# Antibody substitutions against a YgjP-like metallopeptidase

The target is a YgjP-like metallopeptidase domain-containing protein from Bacillota.

Target sequence: MHNYTLIRSKRRTISLRIAQNCDVIVRAPLFCSKITIDKFVADHESWIEKHIKIKKNEPSIEELTKEQIKCLKIKAKKELTEKTRIYSEKIGLYPAYVKITSASRRFGSCTQKNGICYSYRLMLYPEKAIDYVVVHELCHLKHKNHQKPFYDLVKMHMPDYKQRDKLLKTATRIP

Starting antibody Fv, numbered sequentially along each chain: VH: QVQLQQPGTDLVKPGASVKLSCKASGYNVDYQYIHWVKQRPGQGLEWIGNIRPDTGDTNQNEKFKNKATLTVDKSSSTAYMHLSSLTSEDSAVYYCAIAQFTLAYWGQGTTLTVSS VL: DIVMTQSQKFMSTSVGDRVSVTCKASQNTNDLLAWYQQKPGQSPKALIYSVDDRASGVPDRFTGSGSGTDFTLTISDVQSEDLTEYFCEQINDDSVTFGGGTKLEIK

The two are predicted to dock like this:
Amino acid sequence: MHNYTLIRSKRRTISLRIAQNCDVIVRAPLFCSKITIDKFVADHESWIEKHIKIKKNEPSIEELTKEQIKCLKIKAKKELTEKTRIYSEKIGLYPAYVKITSASRRFGSCTQKNGICYSYRLMLYPEKAIDYVVVHELCHLKHKNHQKPFYDLVKMHMPDYKQRDKLLKTATRIP
Amino acid sequence: QVQLQQPGTDLVKPGASVKLSCKASGYNVDYQYIHWVKQRPGQGLEWIGNIRPDTGDTNQNEKFKNKATLTVDKSSSTAYMHLSSLTSEDSAVYYCAIAQFTLAYWGQGTTLTVSS
Amino acid sequence: DIVMTQSQKFMSTSVGDRVSVTCKASQNTNDLLAWYQQKPGQSPKALIYSVDDRASGVPDRFTGSGSGTDFTLTISDVQSEDLTEYFCEQINDDSVTFGGGTKLEIK
Repeated sequence: MHNYTLIRSKRRTISLRIAQNCDVIVRAPLFCSKITIDKFVADHESWIEKHIKIKKNEPSIEELTKEQIKCLKIKAKKELTEKTRIYSEKIGLYPAYVKITSASRRFGSCTQKNGICYSYRLMLYPEKAIDYVVVHELCHLKHKNHQKPFYDLVKMHMPDYKQRDKLLKTATRIP
Repeated sequence: QVQLQQPGTDLVKPGASVKLSCKASGYNVDYQYIHWVKQRPGQGLEWIGNIRPDTGDTNQNEKFKNKATLTVDKSSSTAYMHLSSLTSEDSAVYYCAIAQFTLAYWGQGTTLTVSS
Repeated sequence: DIVMTQSQKFMSTSVGDRVSVTCKASQNTNDLLAWYQQKPGQSPKALIYSVDDRASGVPDRFTGSGSGTDFTLTISDVQSEDLTEYFCEQINDDSVTFGGGTKLEIK
């Protein structure tokens, strides 16, 4: 049985995820017994082994050297700023600035003050996924949440955004 | 494309108050922050704060917290800066500006003279 | 708050020379650094944004360089109209701060 990291929270179900570093992460209800959680993990051992193997065969972002990261940040600044400028002209929404970050949990963000930030890690993904992140953050200049008007705006400018979003998924989860 | 219009001059007496205006025009200008900047004669630029027309959201330099009040008329996309308790130290050119990709688009500035 | 320092208030130069105006930030600016030219009685004019990107219509003789906390505006082949004042600027979510300015004068 695999070692796992247990996180208890207010929820009704047990979930199992393989993190980027191949850690097995289990989220469980506050009062769920350890025996029940262990059985759930044991019942999914085959799935865990398969997806750890898949993660190990993926190019690891965390294995990049400091020089590779420096080069990637330079490339990201030039290319993502230019892509943002192109889509800004098409959409008619303009950020105050574009910044490159080292964020690992998100590819892009839009601050309340209209700054747009991108992780340099975004450059490791297909161009269609990159373009979606750019359009997504630009639409946040008008809608600071993920409610229907936000997605209507994204869809207006990029009808296939759901397909592009799937290209960004790097964590493997049991549904 | 974005344009900022400011009145050219204003002359006021010490102790009075004044309300400076900055009319913004351009596509989606209500979703961008309008900045205010002070420049005293022969001196550098000093950021006062900003405001977003669609929400009225502000961010302000603590130095000007008790001197300047930023407001906006959303229907006309006009930002206002109210300066209170005027002294000779408030005599300056006051600019408004909008930043896009760190590039600032400046109004022509309003020259405020506080004199008896 | 990020303090922007231009250590040289005045610099002497001649038409045709190459001159470098420096700007030092008190902390990392994440390359959100711009350069402005200001002629007497006029509003600032953008020259360089994001450290090294030239604003539209700005001549090739203006170049920006640097990273982190140390930044330089270089003017090659100085023209008479370049003999004016230059400011650096940083912007972040909390504030905008300016360098104190550097005035280029005829030697």

All structures and binding outcomes here are in silico predictions, not measurements.

## CDR-H3 and the edges of the site

Round 1 pairs heavy-chain F101I with light-chain Y49F. F101, in CDR-H3, lies against target T84, R85, S88, P95 and V98, while framework Y49 hydrogen-bonds to target R85. The pair underperforms the starting design in silico. I101 retains only P95 and V98, and F49 touches T81 and R85 without a hydrogen bond. Losing either the broad ring at 101 or the hydroxyl at 49 could be responsible.

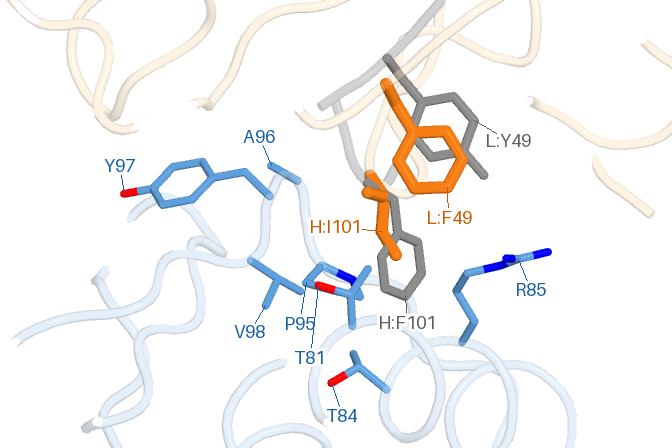
Heavy-chain F101I and light-chain Y49F near target T81, R85, P95 and V98, with old side chains gray, new ones orange and target residues blue. In every panel, a dashed line is a polar contact in that particular model; the text follows the consensus of the predictions, so the two can differ.

Round 2 combines heavy-chain N28W in CDR-H1 with light-chain S50D in CDR-L2. N28 hydrogen-bonds to the target G92 backbone and touches L93; the S50 backbone bonds to target K77. The combination is predicted to be strongly deleterious. W28 bonds to the target I91 backbone instead, and D50 trades its backbone bond for a salt bridge with K77. The new contacts may fit less well than the originals.

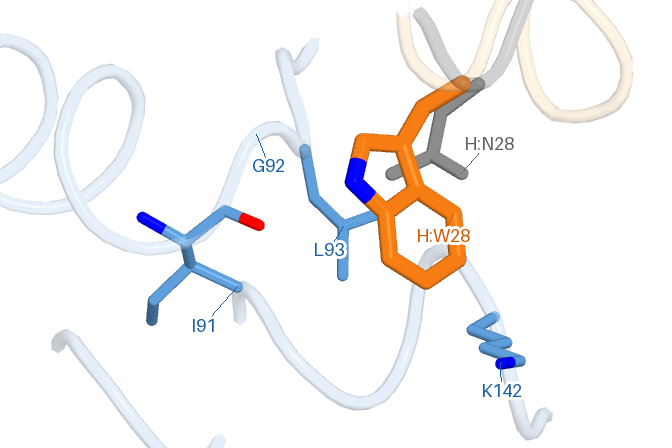
Heavy-chain N28W beside target I91, G92, L93 and K142.

Round 3 tests light-chain S50L and D93N. S50 makes the K77 backbone bond, and D93, in CDR-L3, hydrogen-bonds to target Y97 and T111 beside K113. This variant underperforms badly in silico. It has no reliable modelled placement, so added bulk at 50 and lost charge at 93 are only possible explanations.

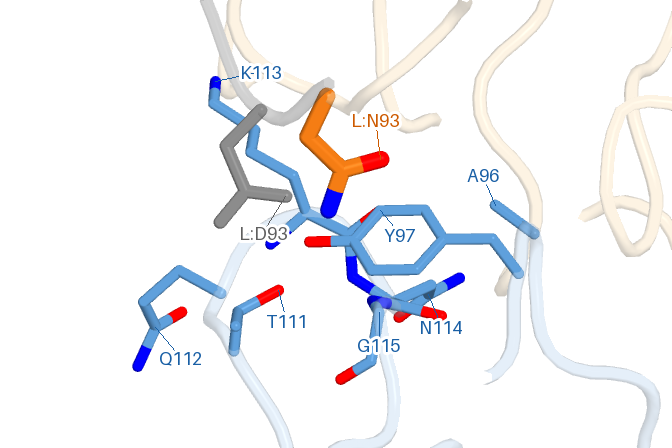
Light-chain D93N, overlaid on the earlier design's pose, near target Y97, T111 and K113.

Round 4 makes heavy-chain Q100R, at a CDR-H3 residue resting against target Y94. The substitution is predicted to be neutral, and the starting design remains the running best. R100 preserves the Y94 contact, although heavy-chain F101 loses its backbone bond to target A96. Another long polar side chain apparently serves equally well.

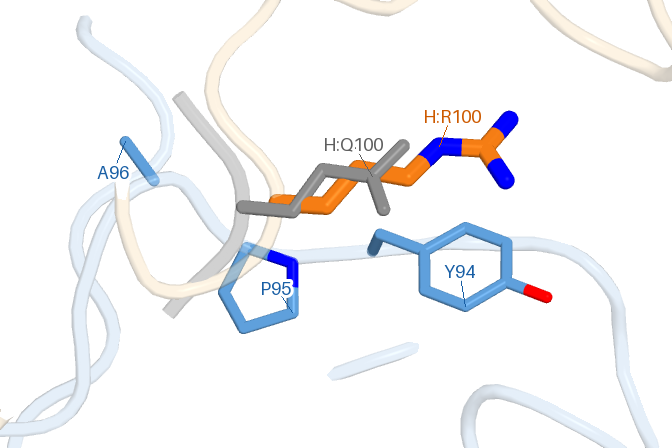
Heavy-chain Q100R beside target Y94, P95 and A96.

Round 5 replaces the same Y94-contacting glutamine through heavy-chain Q100D. The predicted effect is severely deleterious, and the complex cannot be modelled with confidence. Since glutamine and arginine both work, aspartate is probably too short, or its negative charge unsuitable.

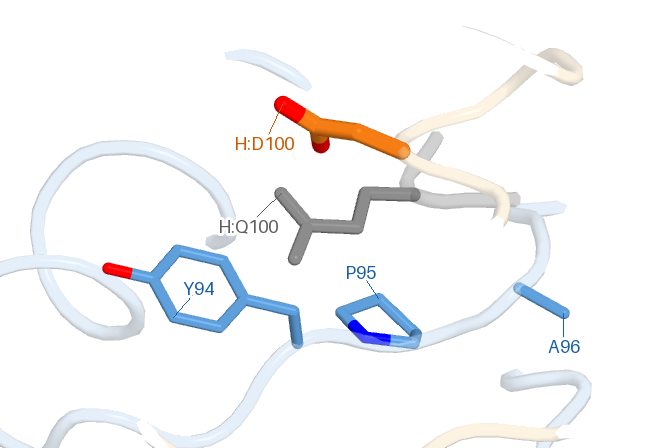
Heavy-chain Q100D, overlaid on the earlier design's pose, near target Y94, P95 and A96.

## CDR-H2 and the light-chain side facing target K77

Round 6 introduces heavy-chain P53L in CDR-H2, where the proline has no consistent target contact. It outperforms the starting design in silico and becomes the running best. L53 also stays clear of the target, and light-chain Y49 loses its hydrogen bond to target R85. The contacts do not explain the gain; removing proline may let the loop settle differently.

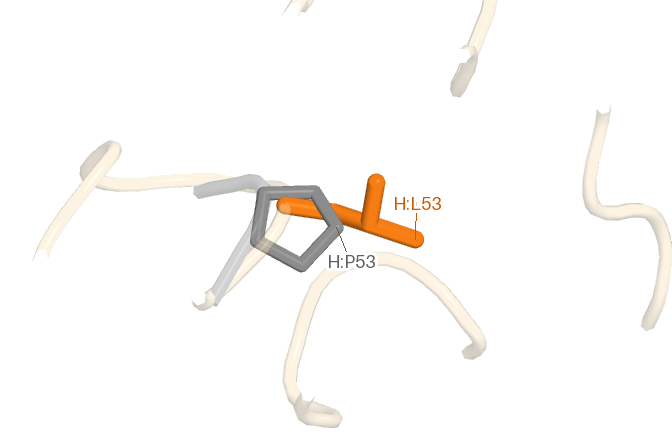
Heavy-chain P53L, with no target residue close enough to draw.

Round 7 adds heavy-chain T102R and light-chain D52T. In the running best, T102 of CDR-H3 grazes target A96, and D52 of CDR-L2 forms a salt bridge with target K77. Together they are predicted to be deleterious. R102 gains nothing, T52 disengages, and light-chain D53 also loses its bridge to K77. Weaker charge pairing is a plausible cause, though the arginine may contribute.

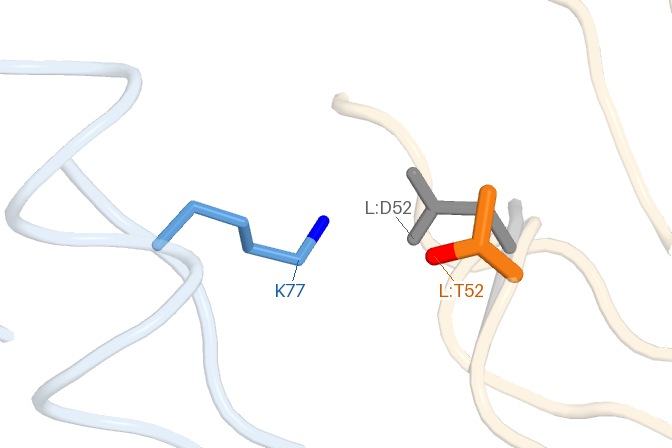
Light-chain D52T near target K77.

Round 8 tries heavy-chain N28V and light-chain S50N, replacing the residues that bond to the target G92 backbone and K77, respectively. The variant markedly underperforms the running best in silico. N50 keeps its backbone bond, but V28 leaves G92 and L93 and only brushes target K142. Heavy-chain Y31 shifts, and heavy-chain R52 loses its bond to target N114. Valine's side chain cannot hydrogen-bond, which may unsettle this region, but N50 could share the blame.

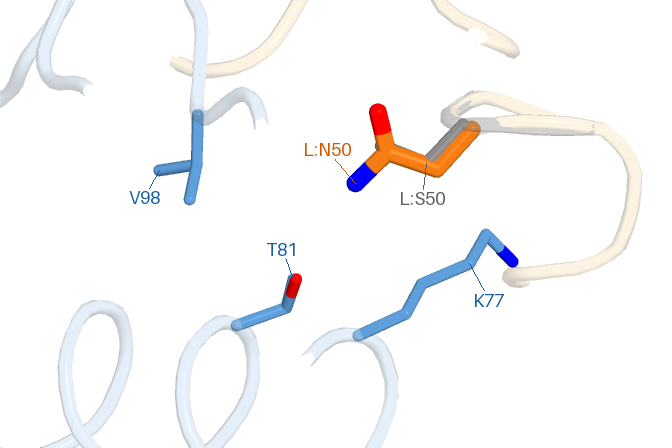
Light-chain S50N near target K77, T81 and V98.

## CDR-H1 and the target loops

Round 9 makes heavy-chain Y31A. The tyrosine leans against target K142, and its backbone hydrogen-bonds to target N114. Alanine is predicted to be deleterious. The backbone bond survives but the K142 contact goes, and a new bond from heavy-chain N28 to K142 apparently fails to compensate.

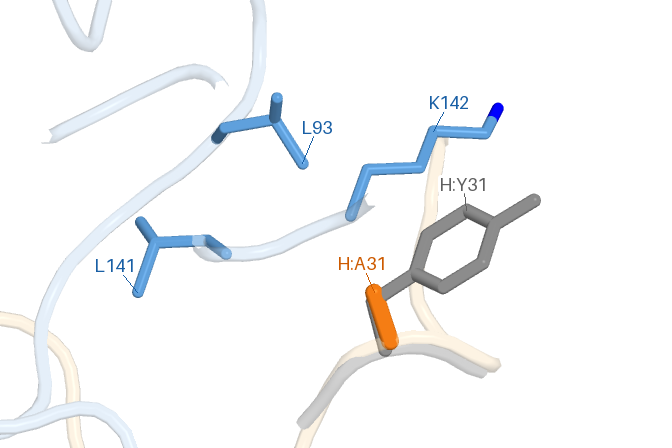
Heavy-chain Y31A near target L93, L141 and K142.

Round 10 tests heavy-chain Y31S at the same position between target K142 and N114. Serine also underperforms the running best in silico. Again only the backbone bond remains. A small hydroxyl-bearing residue does not replace tyrosine, suggesting that the ring's reach and surface matter.

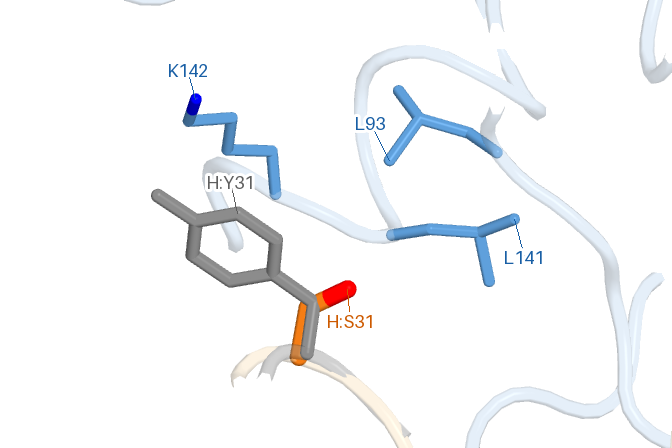
Heavy-chain Y31S near target L93, L141 and K142.

Round 11 combines heavy-chain Y27D and Q32F. Y27 covers target G92, while Q32 only just reaches target N114. The prediction is strongly deleterious. D27 largely withdraws from G92, F32 meets target Y94, and light-chain D53 loses its K77 salt bridge. Glycine leaves backbone exposed for a flat ring to cover, so losing Y27 may be costly; the bulk of F32 may be too.

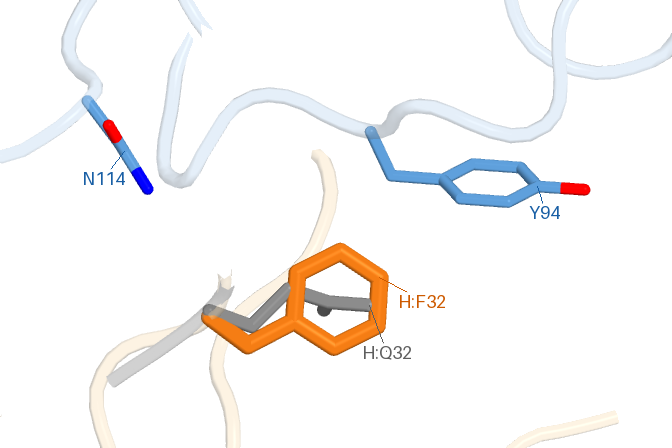
Heavy-chain Q32F beside target Y94 and N114.

Round 12 pairs heavy-chain Y27W with heavy-chain R52D. Y27 lies over target G92, and R52, in CDR-H2, hydrogen-bonds to target N114 and the L141 backbone despite the nearby positive K144. The pair underperforms by a wide margin in silico. W27 keeps G92 and adds target I91, but D52 makes no lasting contact. Arginine's reach and hydrogen-bond donors probably matter more than relieving charge repulsion, although W27 is not tested alone.

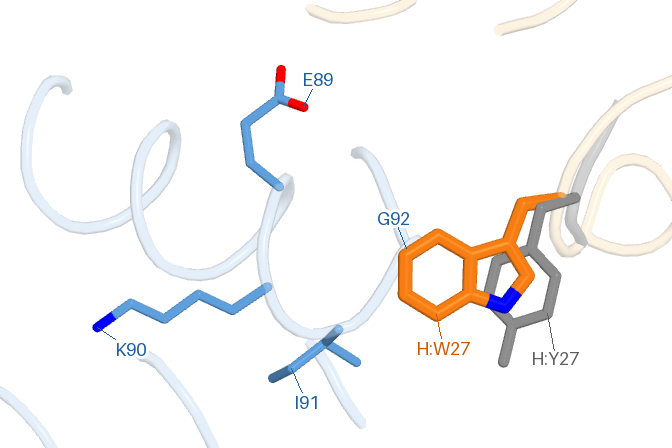
Heavy-chain Y27W beside target K90, I91 and G92.

## The light chain along the target helix

Round 13 makes heavy-chain Q32N and light-chain D53F. Q32 skims target N114, and D53, in CDR-L2, forms a salt bridge with target K77. The pair is predicted to be beneficial and becomes the running best. N32 lightly touches target Y94 and N114, while F53 spreads across target K77, K78 and T81. Heavy-chain Y31 and F101 gain contacts with target L93 and Y94, respectively. The new ring may suit the hydrocarbon stems of the lysines, but neither substitution can be credited alone.

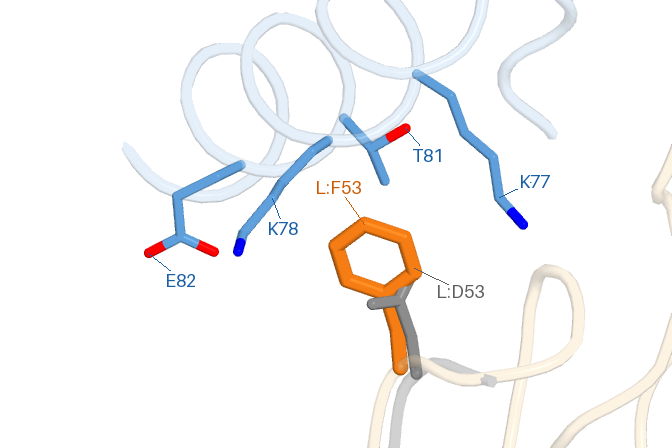
Light-chain D53F beside target K77, K78, T81 and E82.

Round 14 tests light-chain Y49D and D93L. Y49 now only grazes target T81 and R85, while D93 hydrogen-bonds to target Y97 and T111. The result is predicted to be highly deleterious. D49 gains a salt bridge with R85, but L93 retains only target K113, and light-chain F53 slips off K77. Losing the aspartate's hydrogen bonds likely hurts, though D49 may as well.

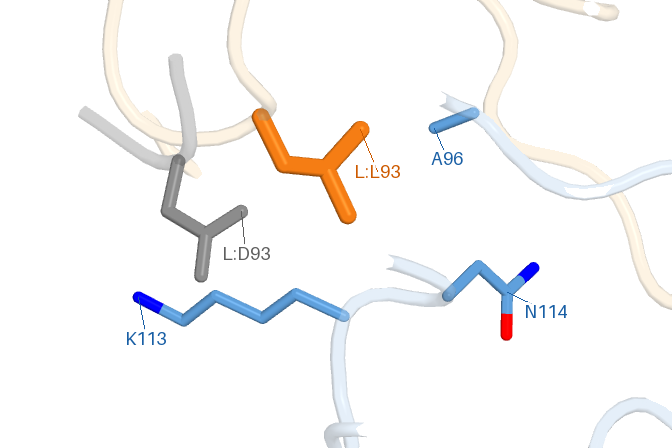
Light-chain D93L near target A96, K113 and N114, with the old binder overlaid on the new pose.

## The whole interface

The best design comes from round 13 and carries heavy-chain P53L and Q32N with light-chain D53F. It far outperforms the start in silico, with a confidently modelled interface.

Final sequence: VH: QVQLQQPGTDLVKPGASVKLSCKASGYNVDYNYIHWVKQRPGQGLEWIGNIRLDTGDTNQNEKFKNKATLTVDKSSSTAYMHLSSLTSEDSAVYYCAIAQFTLAYWGQGTTLTVSS VL: DIVMTQSQKFMSTSVGDRVSVTCKASQNTNDLLAWYQQKPGQSPKALIYSVDFRASGVPDRFTGSGSGTDFTLTISDVQSEDLTEYFCEQINDDSVTFGGGTKLEIK

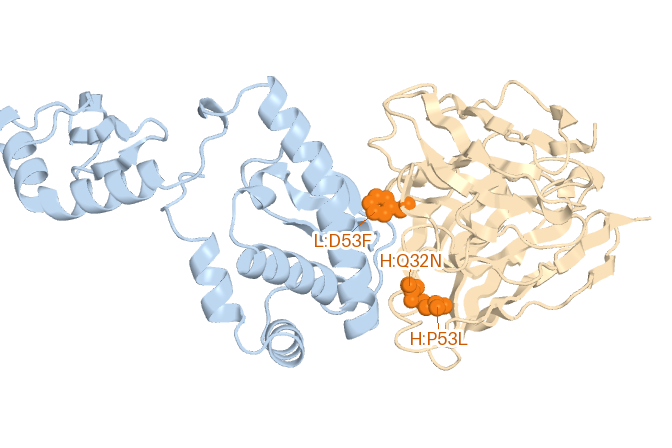
The final complex, with the target pale blue, the binder pale orange and the side chains that differ from the start as orange spheres.

Single substitutions give the clearest lessons. The predictions favor a large ring at heavy-chain 31 against target K142, a long polar residue at heavy-chain 100 against target Y94, and leucine over proline at heavy-chain 53.

Paired substitutions support more tentative preferences. On the heavy chain, these are aromatic Y27 and F101 over the target's G92 and its helix and loop around P95, hydrogen-bonding N28 and R52, and compact N32. On the light chain, they are small S50, acidic D52 and aromatic F53 around target K77, with D93 bonding to target Y97 and T111.

The predictions argue against shrinking heavy-chain Y31, placing aspartate at heavy-chain 100, or giving up established hydrogen bonds for bulk or a new salt bridge.